Antibody Fv variants against a HicA family toxin

The starting design is an antibody Fv whose heavy and light chains meet around an acidic loop of the target, a HicA family toxin from a toxin-antitoxin system. The structures and binding effects described here are model predictions, not experimental findings.

Target: MTGTTPEHLSEHHRTTLEQIERHPTSHNLEWHAVLALLEEAADVREEHDGKYIVKLGEERLVLTRPRHKDVDEQMIVDLRHLFTSAGYLPTGE

Starting design: VH: QVQLVQSGAEVKKPGASVKVSCKAFGYTFTDSYIHWVRQAPGQGLEWVGWINAFYGSTRYAQKFQGRVTMTRDTSISTAYMELSRLRSDDTAVYYCARRGAIKGQDEDNYWGQGTMVTVSS VL: DIQMTQSPSSVSASVGDRVTIACQASQSIDNDLNWYQQRPGKAPQLLIYKASSLRSGVPSRFSGSGSGTDFTLTINSLQPEDFATYYCQQDENQPRTFGGGTKLEIK

Backbone model:
């Protein structure tokens, strides 16, 4: 088993996941933390400089490395959807 | 062991809807995705979409968007695919297939027996 | 959408022969390619995943190779039960897409 289930995420990665879940959307989530979480939980491949293909379960997400160290709000929304659909975050119900 | 059992064959007129069921046995239904794939007589396989069995989230192929709805009832371990506004070219065998939800479960791939849906005037 | 092109569309071969089936993707899919076998009147069954990994229980006469855009399924020493249609399927992106199939007839 190459992936990590929610129960086995490292403490640092659980903190990152909590920031992704948080409402209102976090303002200080850094790309390197997101990428580290994705590499633990998912299959991640860099296709071109700054383009990342993320595969988590049946979910597929394409991310672009941000120009600043912090990810933007839209990326957080996309990540929240990814992790919710894959079972790492609770649904909004 | 792992088994997916689908509802029986359907004959429909153009414009009607059909709802196919797919009941899971021998595994924890909510630890999987259910894919739907169809095959017109004498033709190849065509992916319709998937549903996450636990969360109910879905993804559909663009050509079916707006006509297909995938749902599930976790209490009876059953997934459903409903296709509306049927046309004659929707005539096909519709398969459900289980896929594992966790990274590294690529072998977790099991298919139902298929459900023939015939659309004729 | 990623188009998958299979060739040949059909092949006739004898028991004991080696057969190869090709699959080409319209863009790179890395190694995210599955091969399915479909016997007449039956649902597809997974043979190979990740281009070259043999599913548990599948005979070792089946093998897969390739990455990127060009992939091959090879069947060594054909058996009568290998009479079927074979499909490749990319698992890289949405929507999932299949090749057109290769019908293998044993003579």
């Amino acid at each position: 088993m190459t992936g990590t289930t929610p129960e086995h995420l490292s403490e640092h990665h659980r903190t990152t996941l909590e920031q992704i879940e948080r409402h209102p959307t976090s303002h200080n989530l850094e790309w390197h933390a997101v990428l580290a979480l994705l590499e633990e939980a998912a299959d991640v491949r860099e296709e071109h400089d700054g383009k990342y293909i993320v595969k988590l379960g049946e979910e597929r997400l394409v991310l672009t490395r941000p120009r600043h160290k912090d990810v933007d709000e839209q990326m957080i929304v996309d990540l929240r959807h990814l992790f919710t659909s894959a079972g790492y975050l609770p649904t909004g119900e | 062991q792992v088994q997916l059992v689908q509802s029986g064959a359907e004959v429909k007129k153009p414009g009607a809807s059909v709802k196919v069921s797919c009941k899971a046995f021998g595994y924890t239904f909510t630890d999987s995705y259910i894919h739907w794939v169809r095959q017109a007589p004498g033709q190849g396989l065509e992916w319709v979409g998937w549903i996450n069995a636990f969360y109910g989230s879905t993804r559909y192929a663009q050509k079916f968007q707006g006509r297909v709805t995938m749902t599930r009832d976790t209490s009876i371990s059953t997934a459903y695919m409903e296709l509306s506004r049927l046309r004659s070219d929707d005539t096909a065998v519709y398969y459900c297939a289980r896929r594992g939800a966790i990274k590294g479960q690529d072998e977790d791939n099991y298919w139902g027996q298929g459900t023939m849906v015939t659309v004729s005037s | 959408d990623i188009q998958m092109t299979q060739s040949p569309s059909s092949v006739s071969a004898s028991v004991g022969d080696r057969v190869t089936i090709a699959c080409q993707a319209s863009q790179s899919i890395d190694n995210d390619l599955n091969w399915y076998q479909q016997r007449p009147g039956k649902a597809p069954q997974l043979l190979i995943y990740k281009a070259s990994s043999l599913r548990s229980g599948v005979p070792s006469r089946f093998s897969g190779s390739g990455s990127g855009t060009d992939f091959t399924l090879t069947i060594n020493s054909l058996q009568p039960e290998d009479f079927a249609t074979y499909y490749c399927q990319q698992d890289e992106n949405q929507p999932r897409t299949f090749g057109g199939g290769t019908k293998l007839e044993i003579k």

Numbering is sequential along each chain. Target Glu58 sits among heavy-chain Tyr33, His35, Trp50 and Arg99 and light-chain Gln94 and Arg96. Acidic light-chain residues face target Arg45, Lys55 and Arg60, while CDR-H2 rests against target Ser85 to Gly87.

Heavy-chain Arg99Asn replaces a CDR-H3 arginine that lies against target Glu58 and forms a salt bridge with it. Against the reference, here the starting design, the edit is predicted to leave the Fv a poorer binder and is dropped. The variant cannot be placed reliably, but a short, neutral amide probably cannot replace the charge pair.

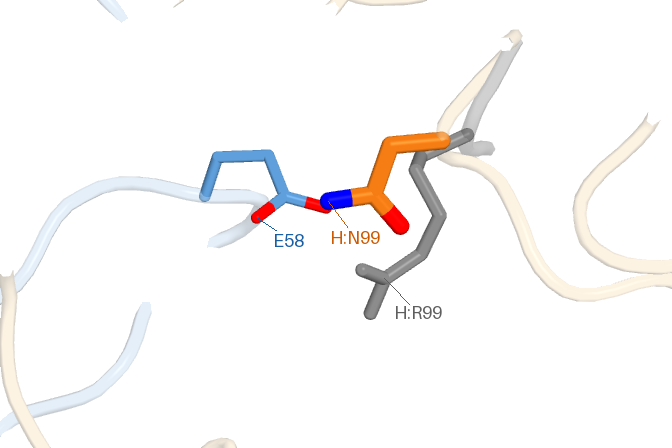
Heavy-chain Arg99Asn on the reference pose near target Glu58, with the old side chain gray, the new one orange and the target blue. Throughout, dashed lines are the polar contacts of just the one model drawn; a bond that most other predictions lack is treated as absent in the text.

Heavy-chain His35Phe changes a CDR-H1 residue that touches and hydrogen-bonds to target Glu58. The variant's predicted binding underperforms the reference, so histidine stays. Its pose is uncertain, though phenylalanine would presumably leave the carboxylate beside a ring that cannot donate the hydrogen bond.

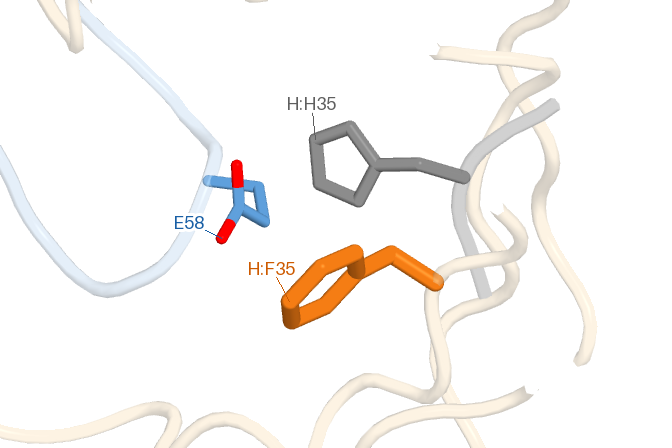
Heavy-chain His35Phe beside target Glu58.

Heavy-chain Lys103His alters the CDR-H3 lysine that pairs with target Asp43. The edit is predicted to be roughly affinity-neutral and is not kept. The Fv adopts a different pose, with histidine hydrogen-bonding to the backbone of target Pro66 and resting against Arg67. These contacts may offset the lost salt bridge.

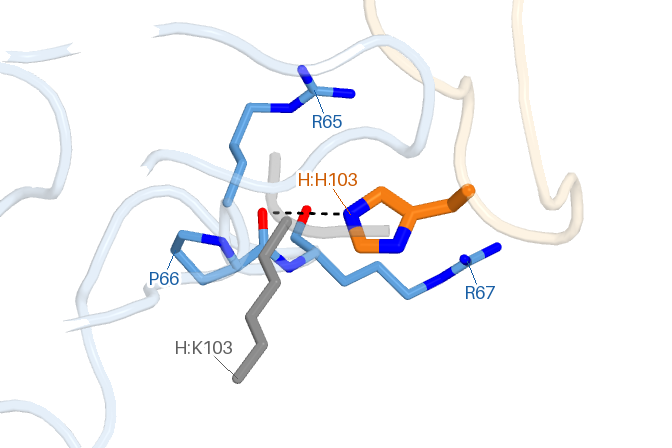
Heavy-chain Lys103His near target Arg65, Pro66 and Arg67, with the reference laid onto the new pose.

Heavy-chain Phe54Arg replaces a CDR-H2 ring that has no persistent target contact. With this edit, the reference is expected to be outperformed as a binder, and the variant takes its place. Arginine finds no lasting partner either, so direct contacts do not explain the gain.

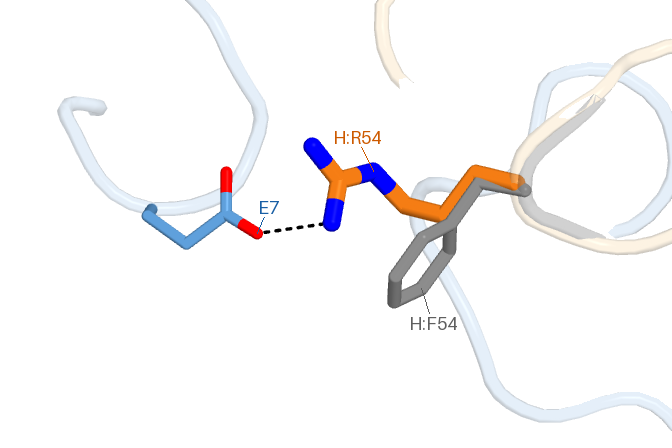
Heavy-chain Phe54Arg and target Glu7, with the earlier Fv laid onto the new pose.

Heavy-chain Ile102Tyr changes a CDR-H3 residue that touches target Gly3 in the reference. The edit is predicted to make the Fv a better binder and is carried forward. Tyrosine lies along target Gly3, Thr4, Thr5 and Pro6 and reaches Tyr88. Its broad ring likely suits the proline and aromatic surfaces better than a compact, branched side chain does.

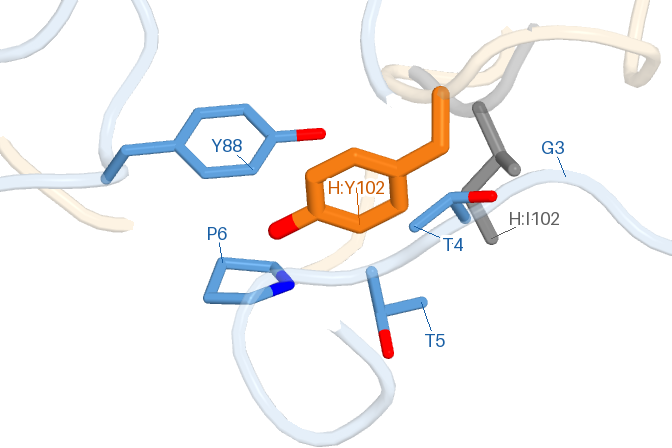
Heavy-chain Ile102Tyr with target Gly3 to Pro6 and Tyr88.

Heavy-chain Tyr102Phe removes the hydroxyl from that ring, which spans target Gly3 to Pro6 and Tyr88. In modelled binding the variant underperforms the reference, and tyrosine stays. Phenylalanine still meets target Thr5, Pro6 and Tyr88 but loses Gly3 and Thr4, suggesting that the hydroxyl adds useful reach or polarity.

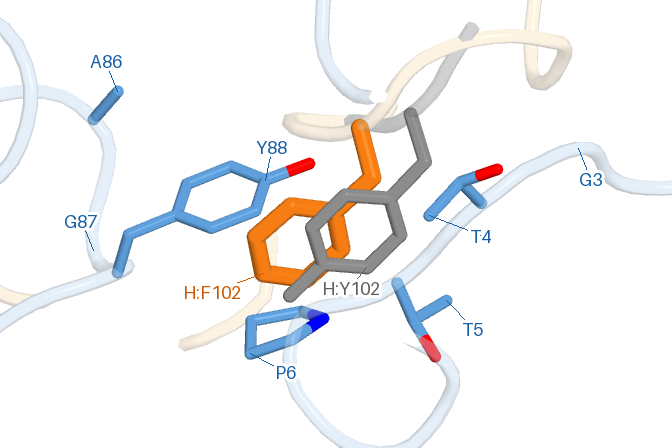
Heavy-chain Tyr102Phe with target Gly3 to Pro6 and Ala86 to Tyr88.

Heavy-chain Arg99Asn is now made in the reference carrying heavy-chain Arg54 and Tyr102, where Arg99 still pairs with target Glu58. The edit is predicted to be strongly affinity-reducing and is rejected. Again no dependable pose emerges, and the missing positive charge is the likely cause.

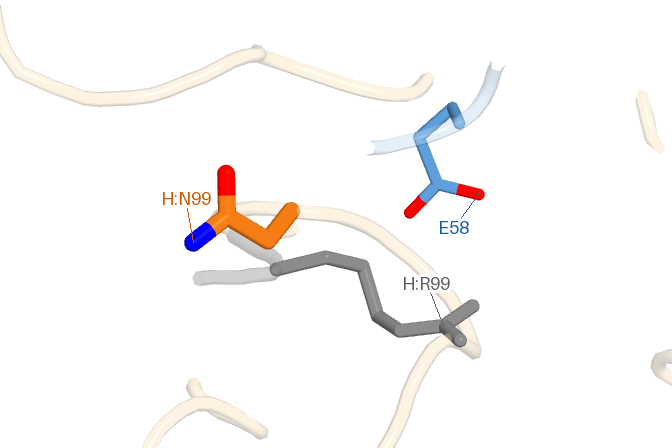
Heavy-chain Arg99Asn laid onto the reference pose beside target Glu58.

Heavy-chain Lys103Val replaces a lysine that now hydrogen-bonds to the backbone of target Glu39 and Ala42, lies against Ala41 and Ala42, and bonds backbone to backbone with Gly3. If the edit goes ahead, the reference is expected to be by far the better binder, so lysine stays. The variant's placement is unresolved. Valine, short and nonpolar, probably cannot satisfy the carbonyls at the end of this target helix.

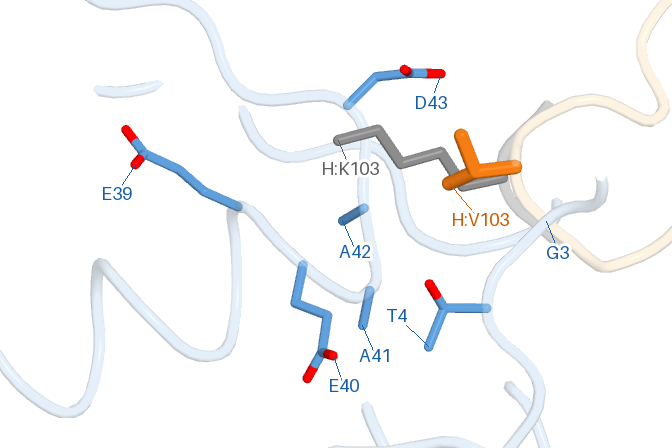
Heavy-chain Lys103Val laid onto the reference pose, with target Gly3, Thr4 and Glu39 to Asp43.

Heavy-chain Tyr55Ser shrinks a CDR-H2 residue that touches target Gly87 and Leu89 and hydrogen-bonds to the Gly87 backbone. Against the reference, it is predicted to leave the Fv a far better binder, and it is kept. Serine sits against target Ser85 and bonds to its backbone. Heavy-chain Ser57 gives up its own bond to that backbone, and heavy-chain Arg59 loses a salt bridge to target Glu59. The smaller residue may let the loop seat well enough to outweigh those losses.

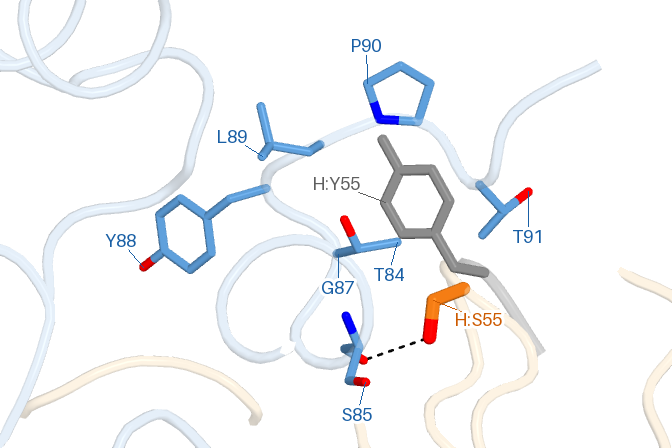
Heavy-chain Tyr55Ser with target Thr84, Ser85 and Gly87 to Thr91.

Heavy-chain Asn52Tyr enlarges a CDR-H2 residue that hydrogen-bonds to the backbone of target Ala86. The variant's predicted binding falls far below the reference, and it is discarded. Tyrosine keeps the bond and adds packing against Ala86, while heavy-chain Arg59 regains target Glu59. However, heavy-chain Ser55 no longer rests on target Ser85, and light-chain Lys50 loses a salt bridge to target Asp43. The bulk may unseat the surrounding interface.

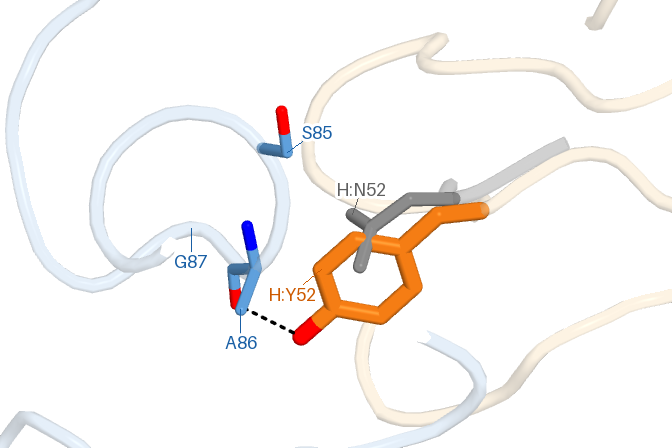
Heavy-chain Asn52Tyr beside target Ser85, Ala86 and Gly87.

Light-chain Glu92Gln neutralizes a CDR-L3 residue that forms salt bridges with target Arg45, Lys55 and Arg60. The edit is computed to be affinity-reducing, so glutamate stays. Glutamine retains the backbone hydrogen bond to target Arg60, but the salt bridges disappear. Although contacts also shift elsewhere, the similar size of the side chains points to charge as the cause.

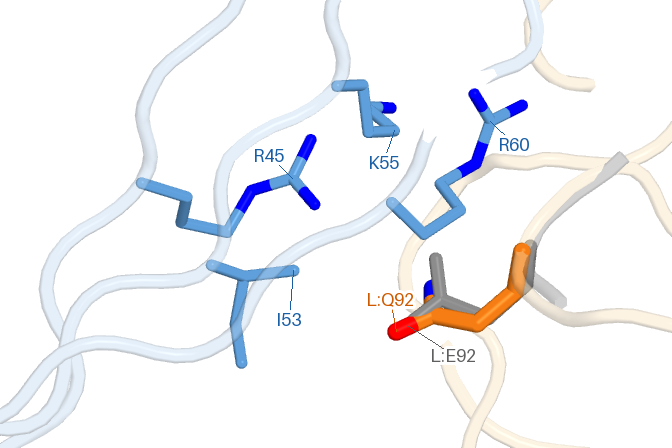
Light-chain Glu92Gln with target Arg45, Ile53, Lys55 and Arg60.

Heavy-chain Tyr33His changes a CDR-H1 ring that covers target Gly57 and Glu58 and hydrogen-bonds to the Glu58 backbone. With this edit made, the reference is expected to remain the better binder, and it is retained. Histidine preserves the packing without the bond, and heavy-chain Asn52 loses its bond to target Ala86. The shorter side chain probably cannot reach as far as the tyrosine hydroxyl.

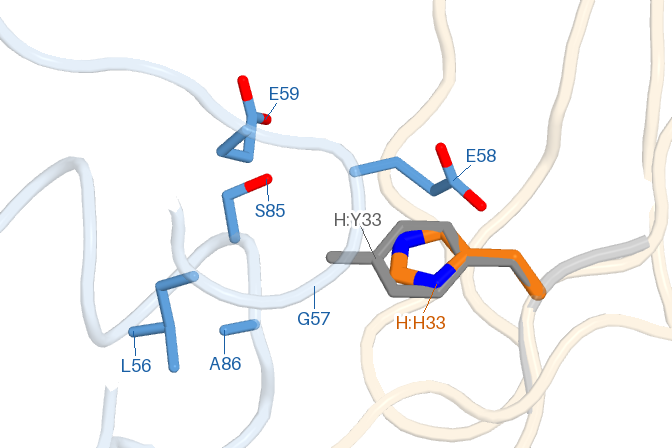
Heavy-chain Tyr33His with target Leu56 to Glu59, Ser85 and Ala86.

Light-chain Asp30Tyr replaces a CDR-L1 acid that lies against target Arg45 in a salt bridge. Against the reference, it is predicted to leave binding about unchanged, and it is not adopted. Tyrosine still touches target Arg45 and hydrogen-bonds to Glu47, which may compensate for the lost charge pair.

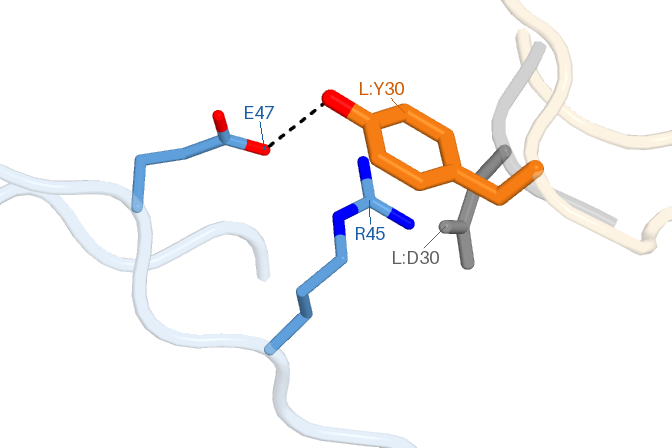
Light-chain Asp30Tyr beside target Arg45 and Glu47.

Heavy-chain Arg99Tyr puts an aromatic ring in place of the arginine paired with target Glu58. The variant's modelled binding underperforms the reference, so arginine stays. Tyrosine only grazes Glu58 and, among other shifts, light-chain Glu92 loses its salt bridge to target Arg60. Size alone seems no substitute for positive charge here.

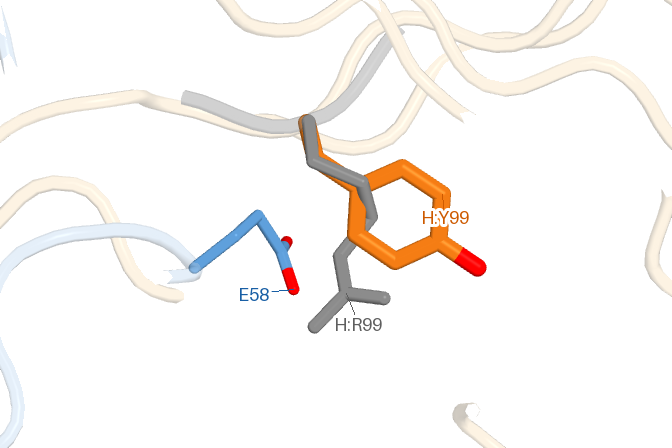
Heavy-chain Arg99Tyr beside target Glu58.

Heavy-chain Arg54Gln removes the charge from a CDR-H2 residue that now rests against target Gly87. The edit is predicted to be about affinity-neutral, and the reference stands. Glutamine makes the same contact, so the earlier gain over phenylalanine may reflect a polar, flexible side chain more than a positive charge.

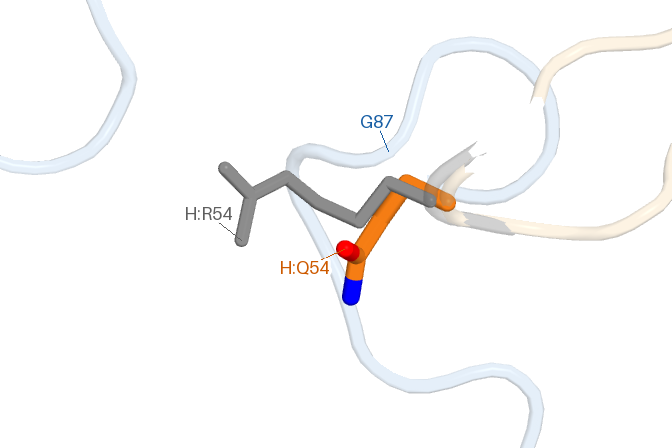
Heavy-chain Arg54Gln beside target Gly87.

The best design overall carries heavy-chain Phe54Arg+Tyr55Ser+Ile102Tyr. It is predicted to bind far better than the starting design, and its interface is modelled with confidence.

Final design: VH: QVQLVQSGAEVKKPGASVKVSCKAFGYTFTDSYIHWVRQAPGQGLEWVGWINARSGSTRYAQKFQGRVTMTRDTSISTAYMELSRLRSDDTAVYYCARRGAYKGQDEDNYWGQGTMVTVSS VL: DIQMTQSPSSVSASVGDRVTIACQASQSIDNDLNWYQQRPGKAPQLLIYKASSLRSGVPSRFSGSGSGTDFTLTINSLQPEDFATYYCQQDENQPRTFGGGTKLEIK

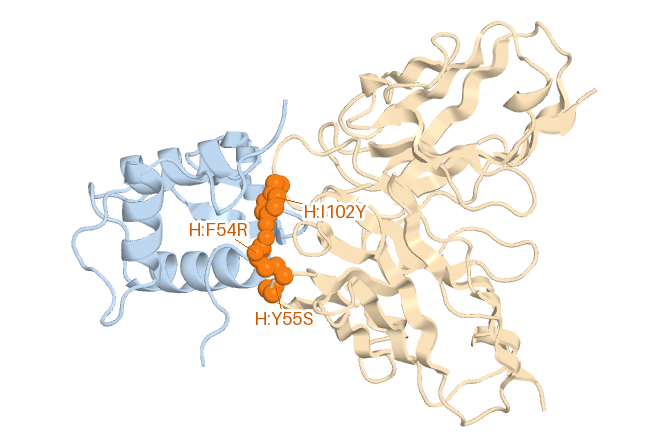
The final complex, with the target pale blue, the Fv pale orange and the side chains that differ from the start as orange spheres.

The predictions favor a binder that surrounds target Glu58 with positive charge and hydrogen-bond donors: arginine at heavy-chain 99, histidine at 35 and tyrosine at 33. Heavy-chain Trp50 and light-chain Gln94 and Arg96 also contact Glu58, though no variant tests them. The target's basic patch of Arg45, Lys55 and Arg60 favors an acid at light-chain 92, whereas light-chain 30 accepts aspartate or tyrosine.

Elsewhere on the heavy chain, the predictions favor tyrosine at 102 against target Pro6 and Tyr88, and lysine at 103 to reach the helix end in the final pose. CDR-H2 does best with compact polar residues, Asn52 and Ser55, along the backbone of target Ser85 and Ala86, with arginine or glutamine at heavy-chain 54. The edits to avoid are those that neutralize heavy-chain 99 or light-chain 92, remove hydrogen bonds to target Glu58, strip the hydroxyl from heavy-chain 102, put valine at heavy-chain 103, or place a bulky ring at heavy-chain 52 or 55.